The starting design is a 72-residue helical minibinder that sits against a DUF309 domain-containing protein from Halobacteria, mainly through its third and fourth helices. All structures and binding effects described here come from computation, not from measurement.

Target sequence: MHDQLRAGAAVYNDGHYHAAHDAWEEHWLDLESGTDDEQLLHGLIQLSGAVFHAHRGNWQGTVGLADSARGYLDGLPATYRGVALASLRDYLASLSADPELIERRSPVRIEHDGVTPTLDSLDVAETGIAAVTLAQEFGYDEGPIERARTYARRDLEDGDDDSRFISLLFDFVREEKHRGIVYQRLSEHAGKRQAREEDVEGLFSDLE

Starting binder: MKKLTQEEVEELAEEIIEESGGDPEKAKEIVEEAVKELTPASAEMLAKEMMFSGSGFDIYDLVRKAKEEREQ

Modelled complex:
Amino acid sequence: MHDQLRAGAAVYNDGHYHAAHDAWEEHWLDLESGTDDEQLLHGLIQLSGAVFHAHRGNWQGTVGLADSARGYLDGLPATYRGVALASLRDYLASLSADPELIERRSPVRIEHDGVTPTLDSLDVAETGIAAVTLAQEFGYDEGPIERARTYARRDLEDGDDDSRFISLLFDFVREEKHRGIVYQRLSEHAGKRQAREEDVEGLFSDLE
Amino acid sequence: MKKLTQEEVEELAEEIIEESGGDPEKAKEIVEEAVKELTPASAEMLAKEMMFSGSGFDIYDLVRKAKEEREQ
């Protein structure tokens, strides 16, 4: 949960409100309804929805989502799972009362453990989540990114901190101007690694 | 059954919100009917999008059911 929470917060804080809910949602669906963790992620998903629709001028949708998000967060402590909730609840109340506030002030940012996560502040696991989450919004296939994420995780577990998958995932998330070239390299390396592993698997099938 | 792209799901979610007029119960009824015509994968996509775009109605059980059907 920690990695999804921080990755989604960073995606949200960098202005990718529709993408952010994808980072939280898969873990959220594994949670038992009504638990504090379920309520937290539910409220964060709808916070990002409220902000998204406010930017699009959907005032009625904004009010409904802001009220609902507030309801899910109201039962939680002022800080829960490291997330500062007081500012989020205050913003949601303001947005519900006056959705056109979005035109006058920047949306509230999500704070975790006293800092505001951004895409630049994520670790390897969190960056992998963010990369997959943002791929479709950036116009790229998720498949090669998910494979690269898997290989980066395995390389890190094996002590290979210099993995090309690790560095390329950071570049994909952080380097807007070169993202197309970085994606091409990620896809090529993932494809080569996948083919190498399939060749080894086929060799074992032939060795009886 | 009908497969939808993510863009088609987003458009359908907006249409359902407009048709419902922001009424949470009306939106829920429309979503429940719409998912019957979709593949399990597309139904999950729509249910997830409606949670993000819905006017505050609780569709947790619908999203969970759609996920379970896709994984079977």

On binder helix 3, Met51 rests against target Trp28, His42 and Ile45, while Phe52 nestles among target Tyr17, His18, His21, Ser48, Gly49 and Phe52. On helix 4, binder Tyr60, Val63, Arg64 and Lys67 line the target stretch from Trp28 to Ser33. Helix 1 adds a hydrogen bond to target His18 and a salt bridge to target Arg56.

## Round 1: A34I and I59N

Together, A34I and I59N are predicted to be neutral and are not kept. Binder positions 34, in helix 2, and 59, in a loop, make no lasting target contact before or after the swaps.

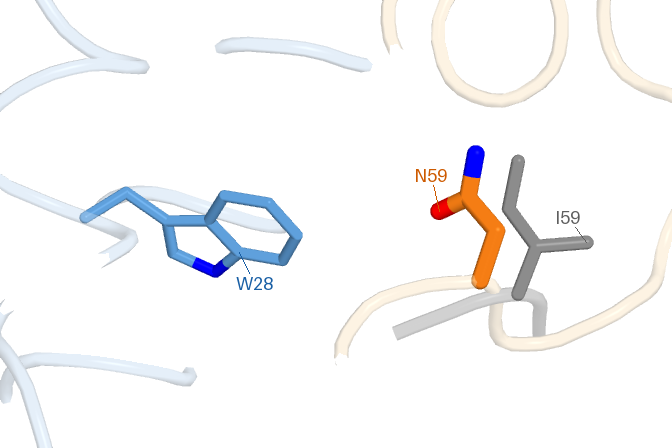
I59N beside target Trp28, with the old side chain gray, the new one orange and target residues blue. Each close-up shows one of several predicted models, with close polar atoms joined by dashes; a bond that most other predictions lack is treated as absent in the text.

## Round 2: G21Y and M51H

Computed binding goes down with G21Y and M51H. Binder Gly21 normally hydrogen-bonds through its loop backbone to target Gln60, and Met51 covers a largely nonpolar patch. The variant cannot be placed reliably; a bulkier loop or a polar ring replacing the flexible methionine could be responsible.

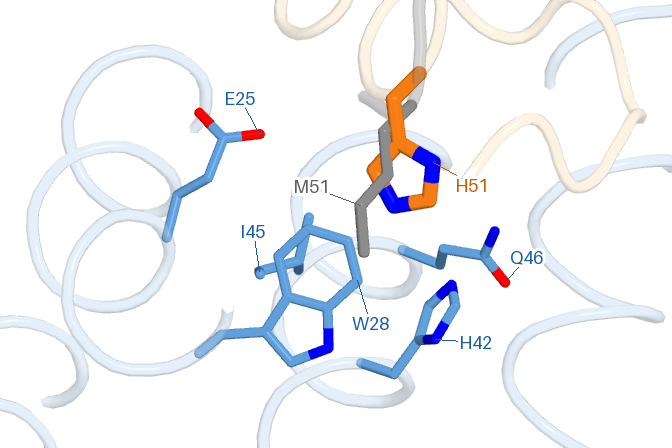
M51H with target Glu25, Trp28, His42, Ile45 and Gln46.

## Round 3: F57V

F57V leaves computed binding about the same and is set aside. The binder's loop phenylalanine has no stable target contact, and valine only grazes target Gln46. Binder Arg64 loses its hydrogen bond to the target Leu29 backbone at no evident cost.

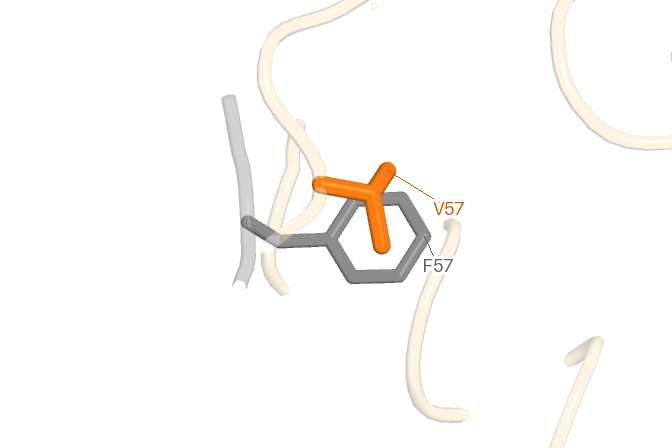
F57V, with no target residue near enough to draw.

## Round 4: E49L, G56R and R64V

The combination of E49L, G56R and R64V is expected to reduce affinity. Leucine and valine cannot make the side-chain hydrogen bonds that binder Glu49 and Arg64 form with target His18 and Leu29. Arginine may also crowd the binder loop near target Gly64 and Ser68. With no dependable model of the complex, the cause stays open.

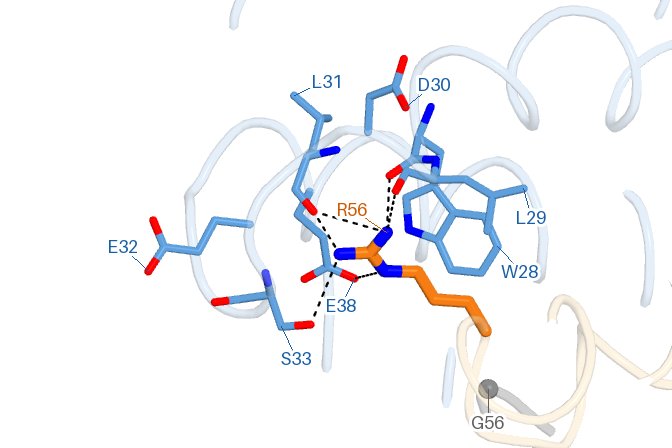
G56R near target Trp28 to Ser33 and Glu38, with the old binder overlaid on the new pose.

## Round 5: K48R

K48R is predicted to be neutral, so lysine stays. Both side chains lie against target Glu25 from helix 3, and arginine adds a salt bridge to it. The cost of stripping water from the charges may offset that gain.

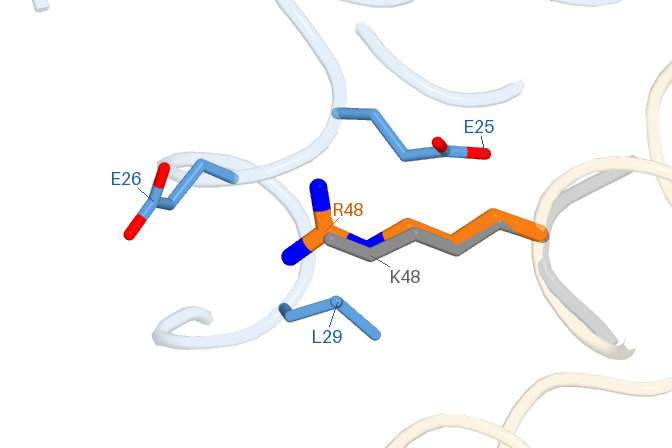
K48R with target Glu25, Glu26 and Leu29.

## Round 6: F52R

The F52R variant is expected to be a weaker binder. Binder Phe52 fills a pocket lined with target rings, including His18, His21 and Phe52, and with arginine there the binding mode becomes uncertain. This lone swap suggests that the pocket prefers a flat, nonpolar ring to a long, charged chain.

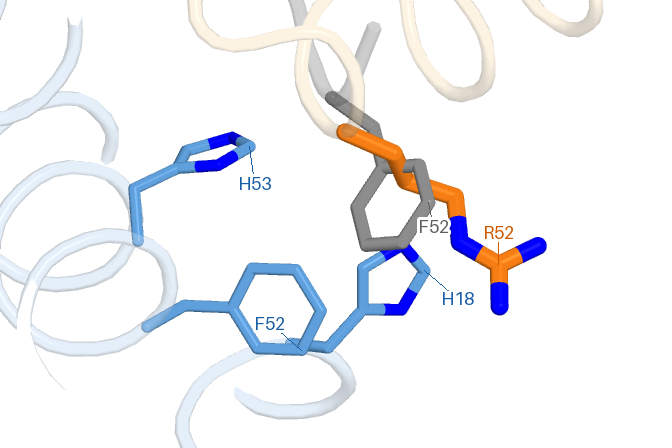
F52R near target His18, Phe52 and His53, with the old binder overlaid on the new pose.

## Round 7: E49S, F52S and Y60V

E49S, F52S and Y60V are jointly predicted to be deleterious. They remove the binder glutamate that bonds to target His18, the ring in the pocket and the tyrosine against target Trp28, and no clear arrangement emerges. Lost aromatic packing is a plausible cause, though the swaps cannot be separated.

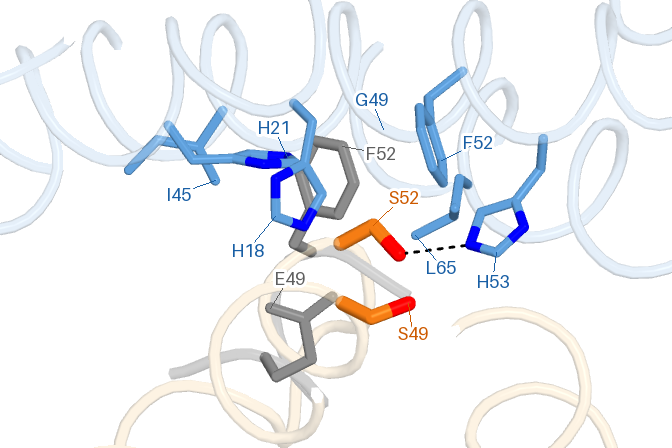
F52S and E49S among target residues including His18, His21, Gly49 and Phe52.

## Round 8: S53A and Y60Q

With S53A and Y60Q, computed binding holds level, and the start remains the best design so far. Binder Ala53 gives up the loop's hydrogen bond to target His53. Binder Gln60 still lies against target Trp28 and bonds to the Trp28 and Leu31 backbones, so it may do much of tyrosine's job in this pose.

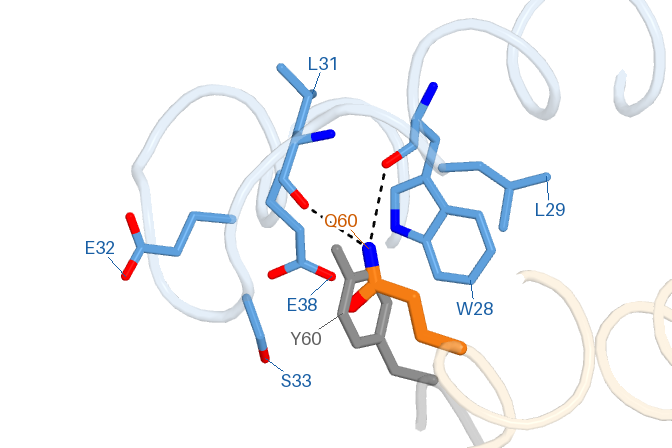
Y60Q with target Trp28, Leu29, Leu31, Glu32, Ser33 and Glu38.

## Round 9: E44L and F57V

Computed binding goes up with E44L and F57V, and both are carried forward. On binder helix 3, Glu44 has no regular partner, whereas Leu44 meets target Leu29. Binder Val57 has no stable contact, and since F57V alone is neutral, the gain probably comes from leucine, which puts a nonpolar group in place of a negative charge beside an acidic target helix.

The pose also shifts. Binder Lys48 leaves target Glu25 for His21 and a salt bridge with Asp22, binder Met51 reaches target Gln46, and helix 1 loses its contact with target Gln136 and its hydrogen bond to His18.

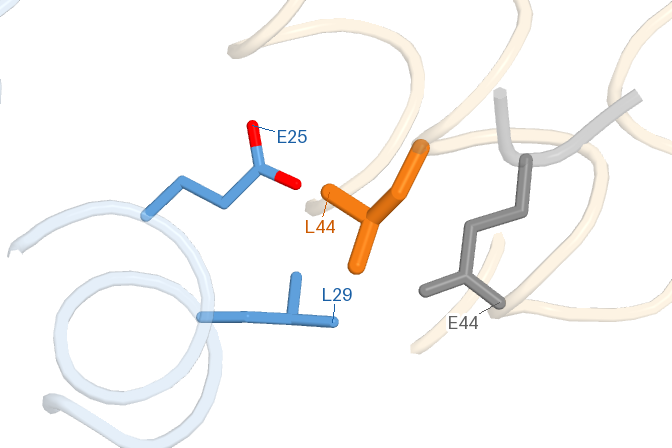
E44L with target Glu25 and Leu29.

## Round 10: K3N, A47P and R64K

Relative to the best design so far, K3N, A47P and R64K are expected to reduce affinity. In the shifted pose, binder Arg64 bonds to the target Trp28 and Leu31 backbones and forms a salt bridge with Glu38; lysine keeps the backbone bonds but loses the bridge. Binder positions 3 and 47 have no lasting target contact, but proline may distort helix 3. That would fit binder Met51 and Ser53 losing contacts with target Gln46 and His53.

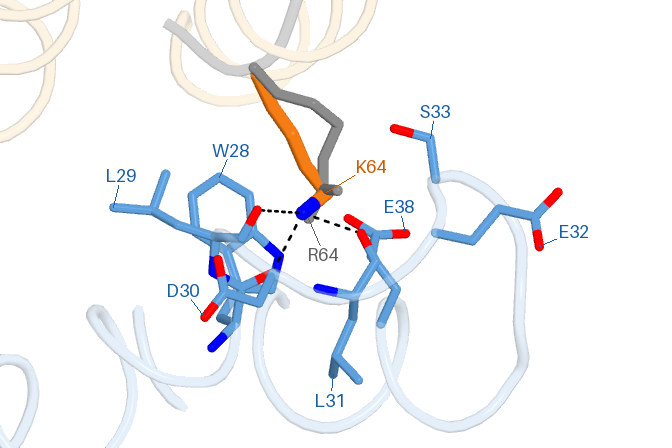
R64K with target Trp28 to Ser33 and Glu38.

## Round 11: L44V and D58N

The pair L44V and D58N is predicted to be neutral and is not retained. Binder Val44 still covers target Leu29 and also meets Glu25. In the loop, binder Asn58 keeps aspartate's hydrogen bond to target Gln46, loses the one to His42 and touches Leu65. These conservative swaps appear to trade contacts evenly.

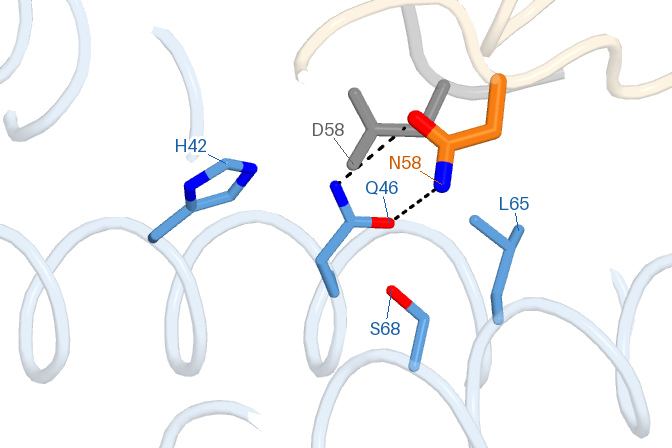
D58N with target His42, Gln46, Leu65 and Ser68.

## Round 12: S53K, V63Y and R64Q

S53K, V63Y and R64Q send computed binding sharply down. Glutamine lacks the charge that pairs binder Arg64 with target Glu38, while the other swaps add bulk near target His53 and Leu29. Either change could disturb the fit, but the modelled complex is too uncertain to tell.

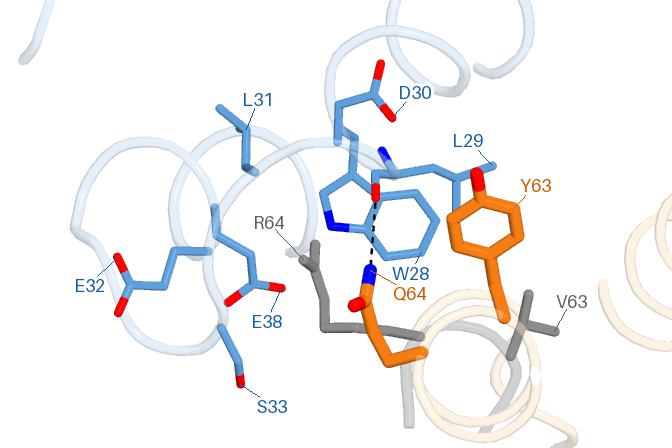
R64Q and V63Y with target Trp28 to Ser33 and Glu38.

## Round 13: L44F, M51A and R64Q

A weaker binder is expected from L44F, M51A and R64Q. Binder Phe44 keeps the contact with target Leu29, but Ala51 no longer reaches target Ile45. Binder Gln64 replaces arginine's network around target Trp28, Leu31, Ser33 and Glu38 with a bond to the Leu29 backbone. The losses at binder positions 51 and 64 are the likelier causes.

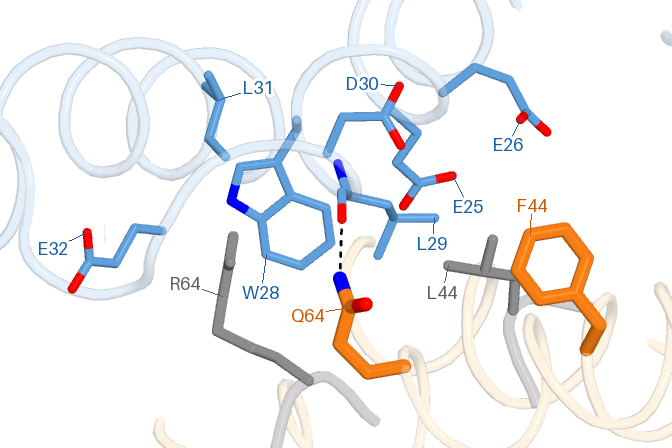
R64Q and L44F with target Glu25, Glu26 and Trp28 to Glu32.

## Round 14: L44Y, F52K and Y60F

Combined, L44Y, F52K and Y60F are predicted to be strongly deleterious. Lysine replaces the binder's pocket-filling ring, and Y60F removes the hydroxyl of a tyrosine that now hydrogen-bonds to target His21 and Glu25. L44Y adds bulk by target Leu29. The binder finds no convincing position, as with F52R, although all three swaps may contribute.

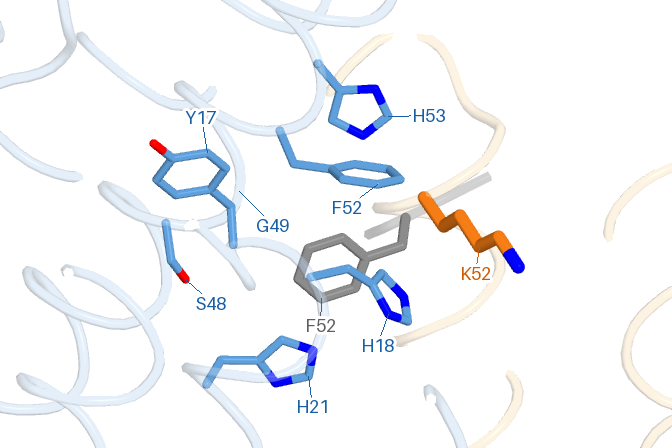
F52K among target residues including Tyr17, His18, His21 and Phe52.

## Round 15: P40I

P40I is expected to enhance affinity and joins the best design so far. On binder helix 3, Pro40 has no stable target contact, while isoleucine brushes target Leu29. Binder Leu44 gains contact with target Glu25, although binder Met51 and Ser53 lose contacts with target Gln46 and His53. These small changes do not clearly explain the gain; removing proline may let the helix settle differently.

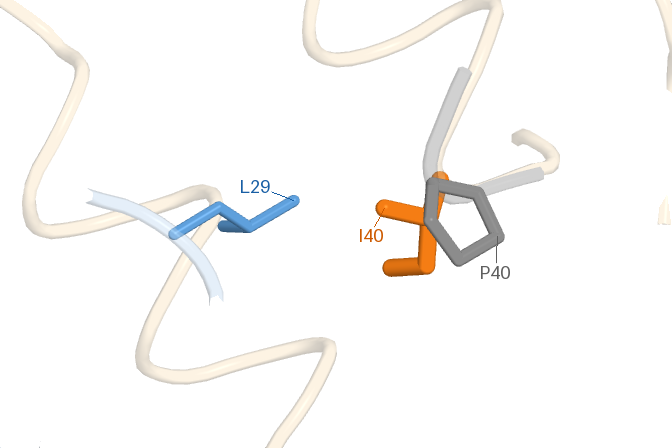
P40I beside target Leu29.

## Round 16: K48T, F52H and E68H

With K48T, F52H and E68H, computed binding goes down steeply. Threonine cannot form binder Lys48's salt bridge to target Asp22, and histidine offers the pocket a smaller, more polar ring. Binder Glu68 only skims target Ser33, so its swap may matter less, but no trustworthy structure confirms this.

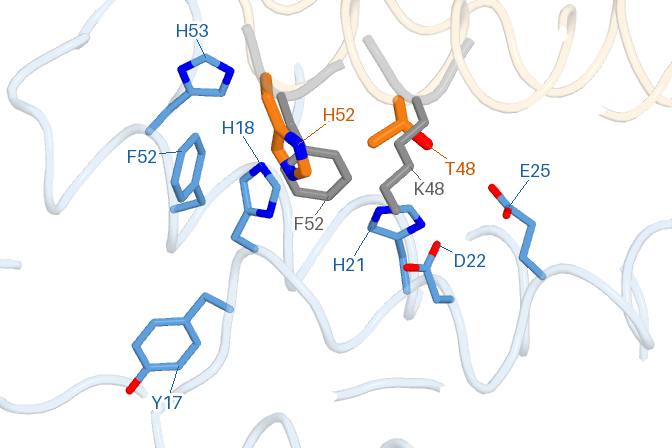
F52H and K48T among target residues including His18, His21, Asp22 and Phe52.

## Round 17: A41E, G54P and R64K

A41E, G54P and R64K together are predicted to be strongly beneficial, and all three are kept. Binder position 41 has no lasting target contact either way. Binder Pro54 gives up glycine's backbone bond to target Asn58 but may stiffen the loop, where binder Ser53 regains its bond to target His53. Binder Lys64 loses the salt bridge to target Glu38 and bonds to the backbone of Leu29 as well as Trp28 and Leu31.

Binder Ile40 takes over from Leu44 against target Leu29, and binder Met51 reaches target His21, which loses its bond to binder Tyr60. No swap can be credited alone, and R64K also appears in the weaker variant of round 10.

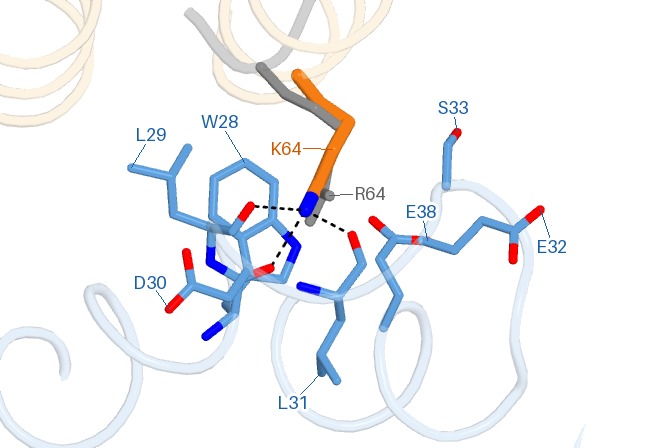
R64K beside target Trp28 to Ser33 and Glu38.

## Round 18: I40A and S55N

The variant with I40A and S55N is expected to be a much weaker binder and is dropped. Binder Ile40 sits against target Leu29, which alanine hardly reaches. At binder loop position 55, serine and asparagine both only graze target Gln60 and Gly61. Lost nonpolar contact is thus the likelier cause, though neither swap is tested alone.

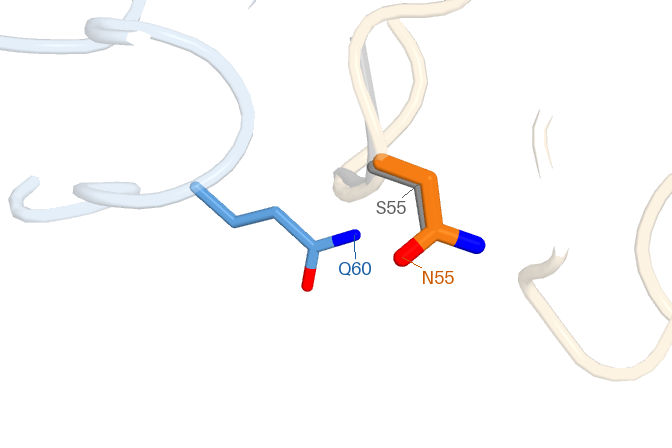
S55N beside target Gln60.

## The final design

The best design overall comes from round 17 and carries P40I, A41E, E44L, G54P, F57V and R64K. Its computed binding is far above that of the start, and its interface is modelled with confidence.

Final binder: MKKLTQEEVEELAEEIIEESGGDPEKAKEIVEEAVKELTIESALMLAKEMMFSPSGVDIYDLVKKAKEEREQ

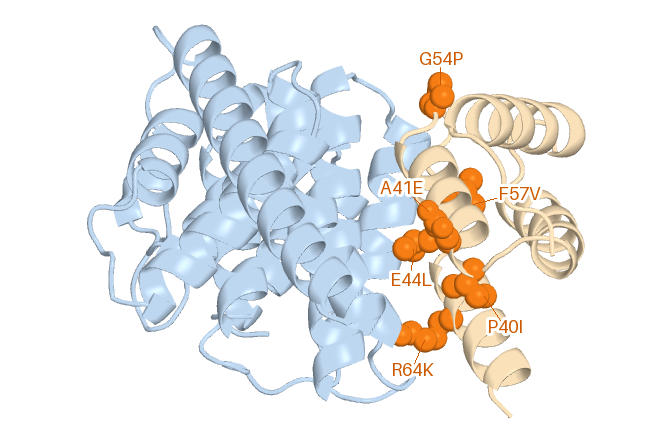
The whole final complex, with the target pale blue, the binder pale orange and side chains that differ from the start as orange spheres.

The predictions favor a nonpolar center on binder helix 3. Phe52 sits among target His18, His21 and Phe52, and the long, flexible binder Met51 spans target His21, Ile45, Gly49 and Leu65. They also favor aliphatic side chains at binder positions 40 and 44, facing target Leu29 and Glu25; at 44, valine appears about as suitable as leucine.

Polar contacts surround this center in the favored design. Binder Lys48 pairs with target Asp22, and binder Asp58 hydrogen-bonds to target His42, Ser68 and Tyr72. Binder Tyr60 bonds to target Glu25 while lying against Trp28, His42 and Ile45, and binder Lys64 donates hydrogen bonds to the target backbone around Leu29. Support for these choices, and for proline in the loop at 54, comes mostly from modelled contacts and combined swaps.

The clearest thing to avoid is a polar or charged replacement for binder Phe52, since computed binding falls in every variant with one. With less certainty, the predictions also disfavor a small or polar residue at binder position 51, loss of positive charge at 48 or 64, alanine at 40 and proline in the middle of helix 3.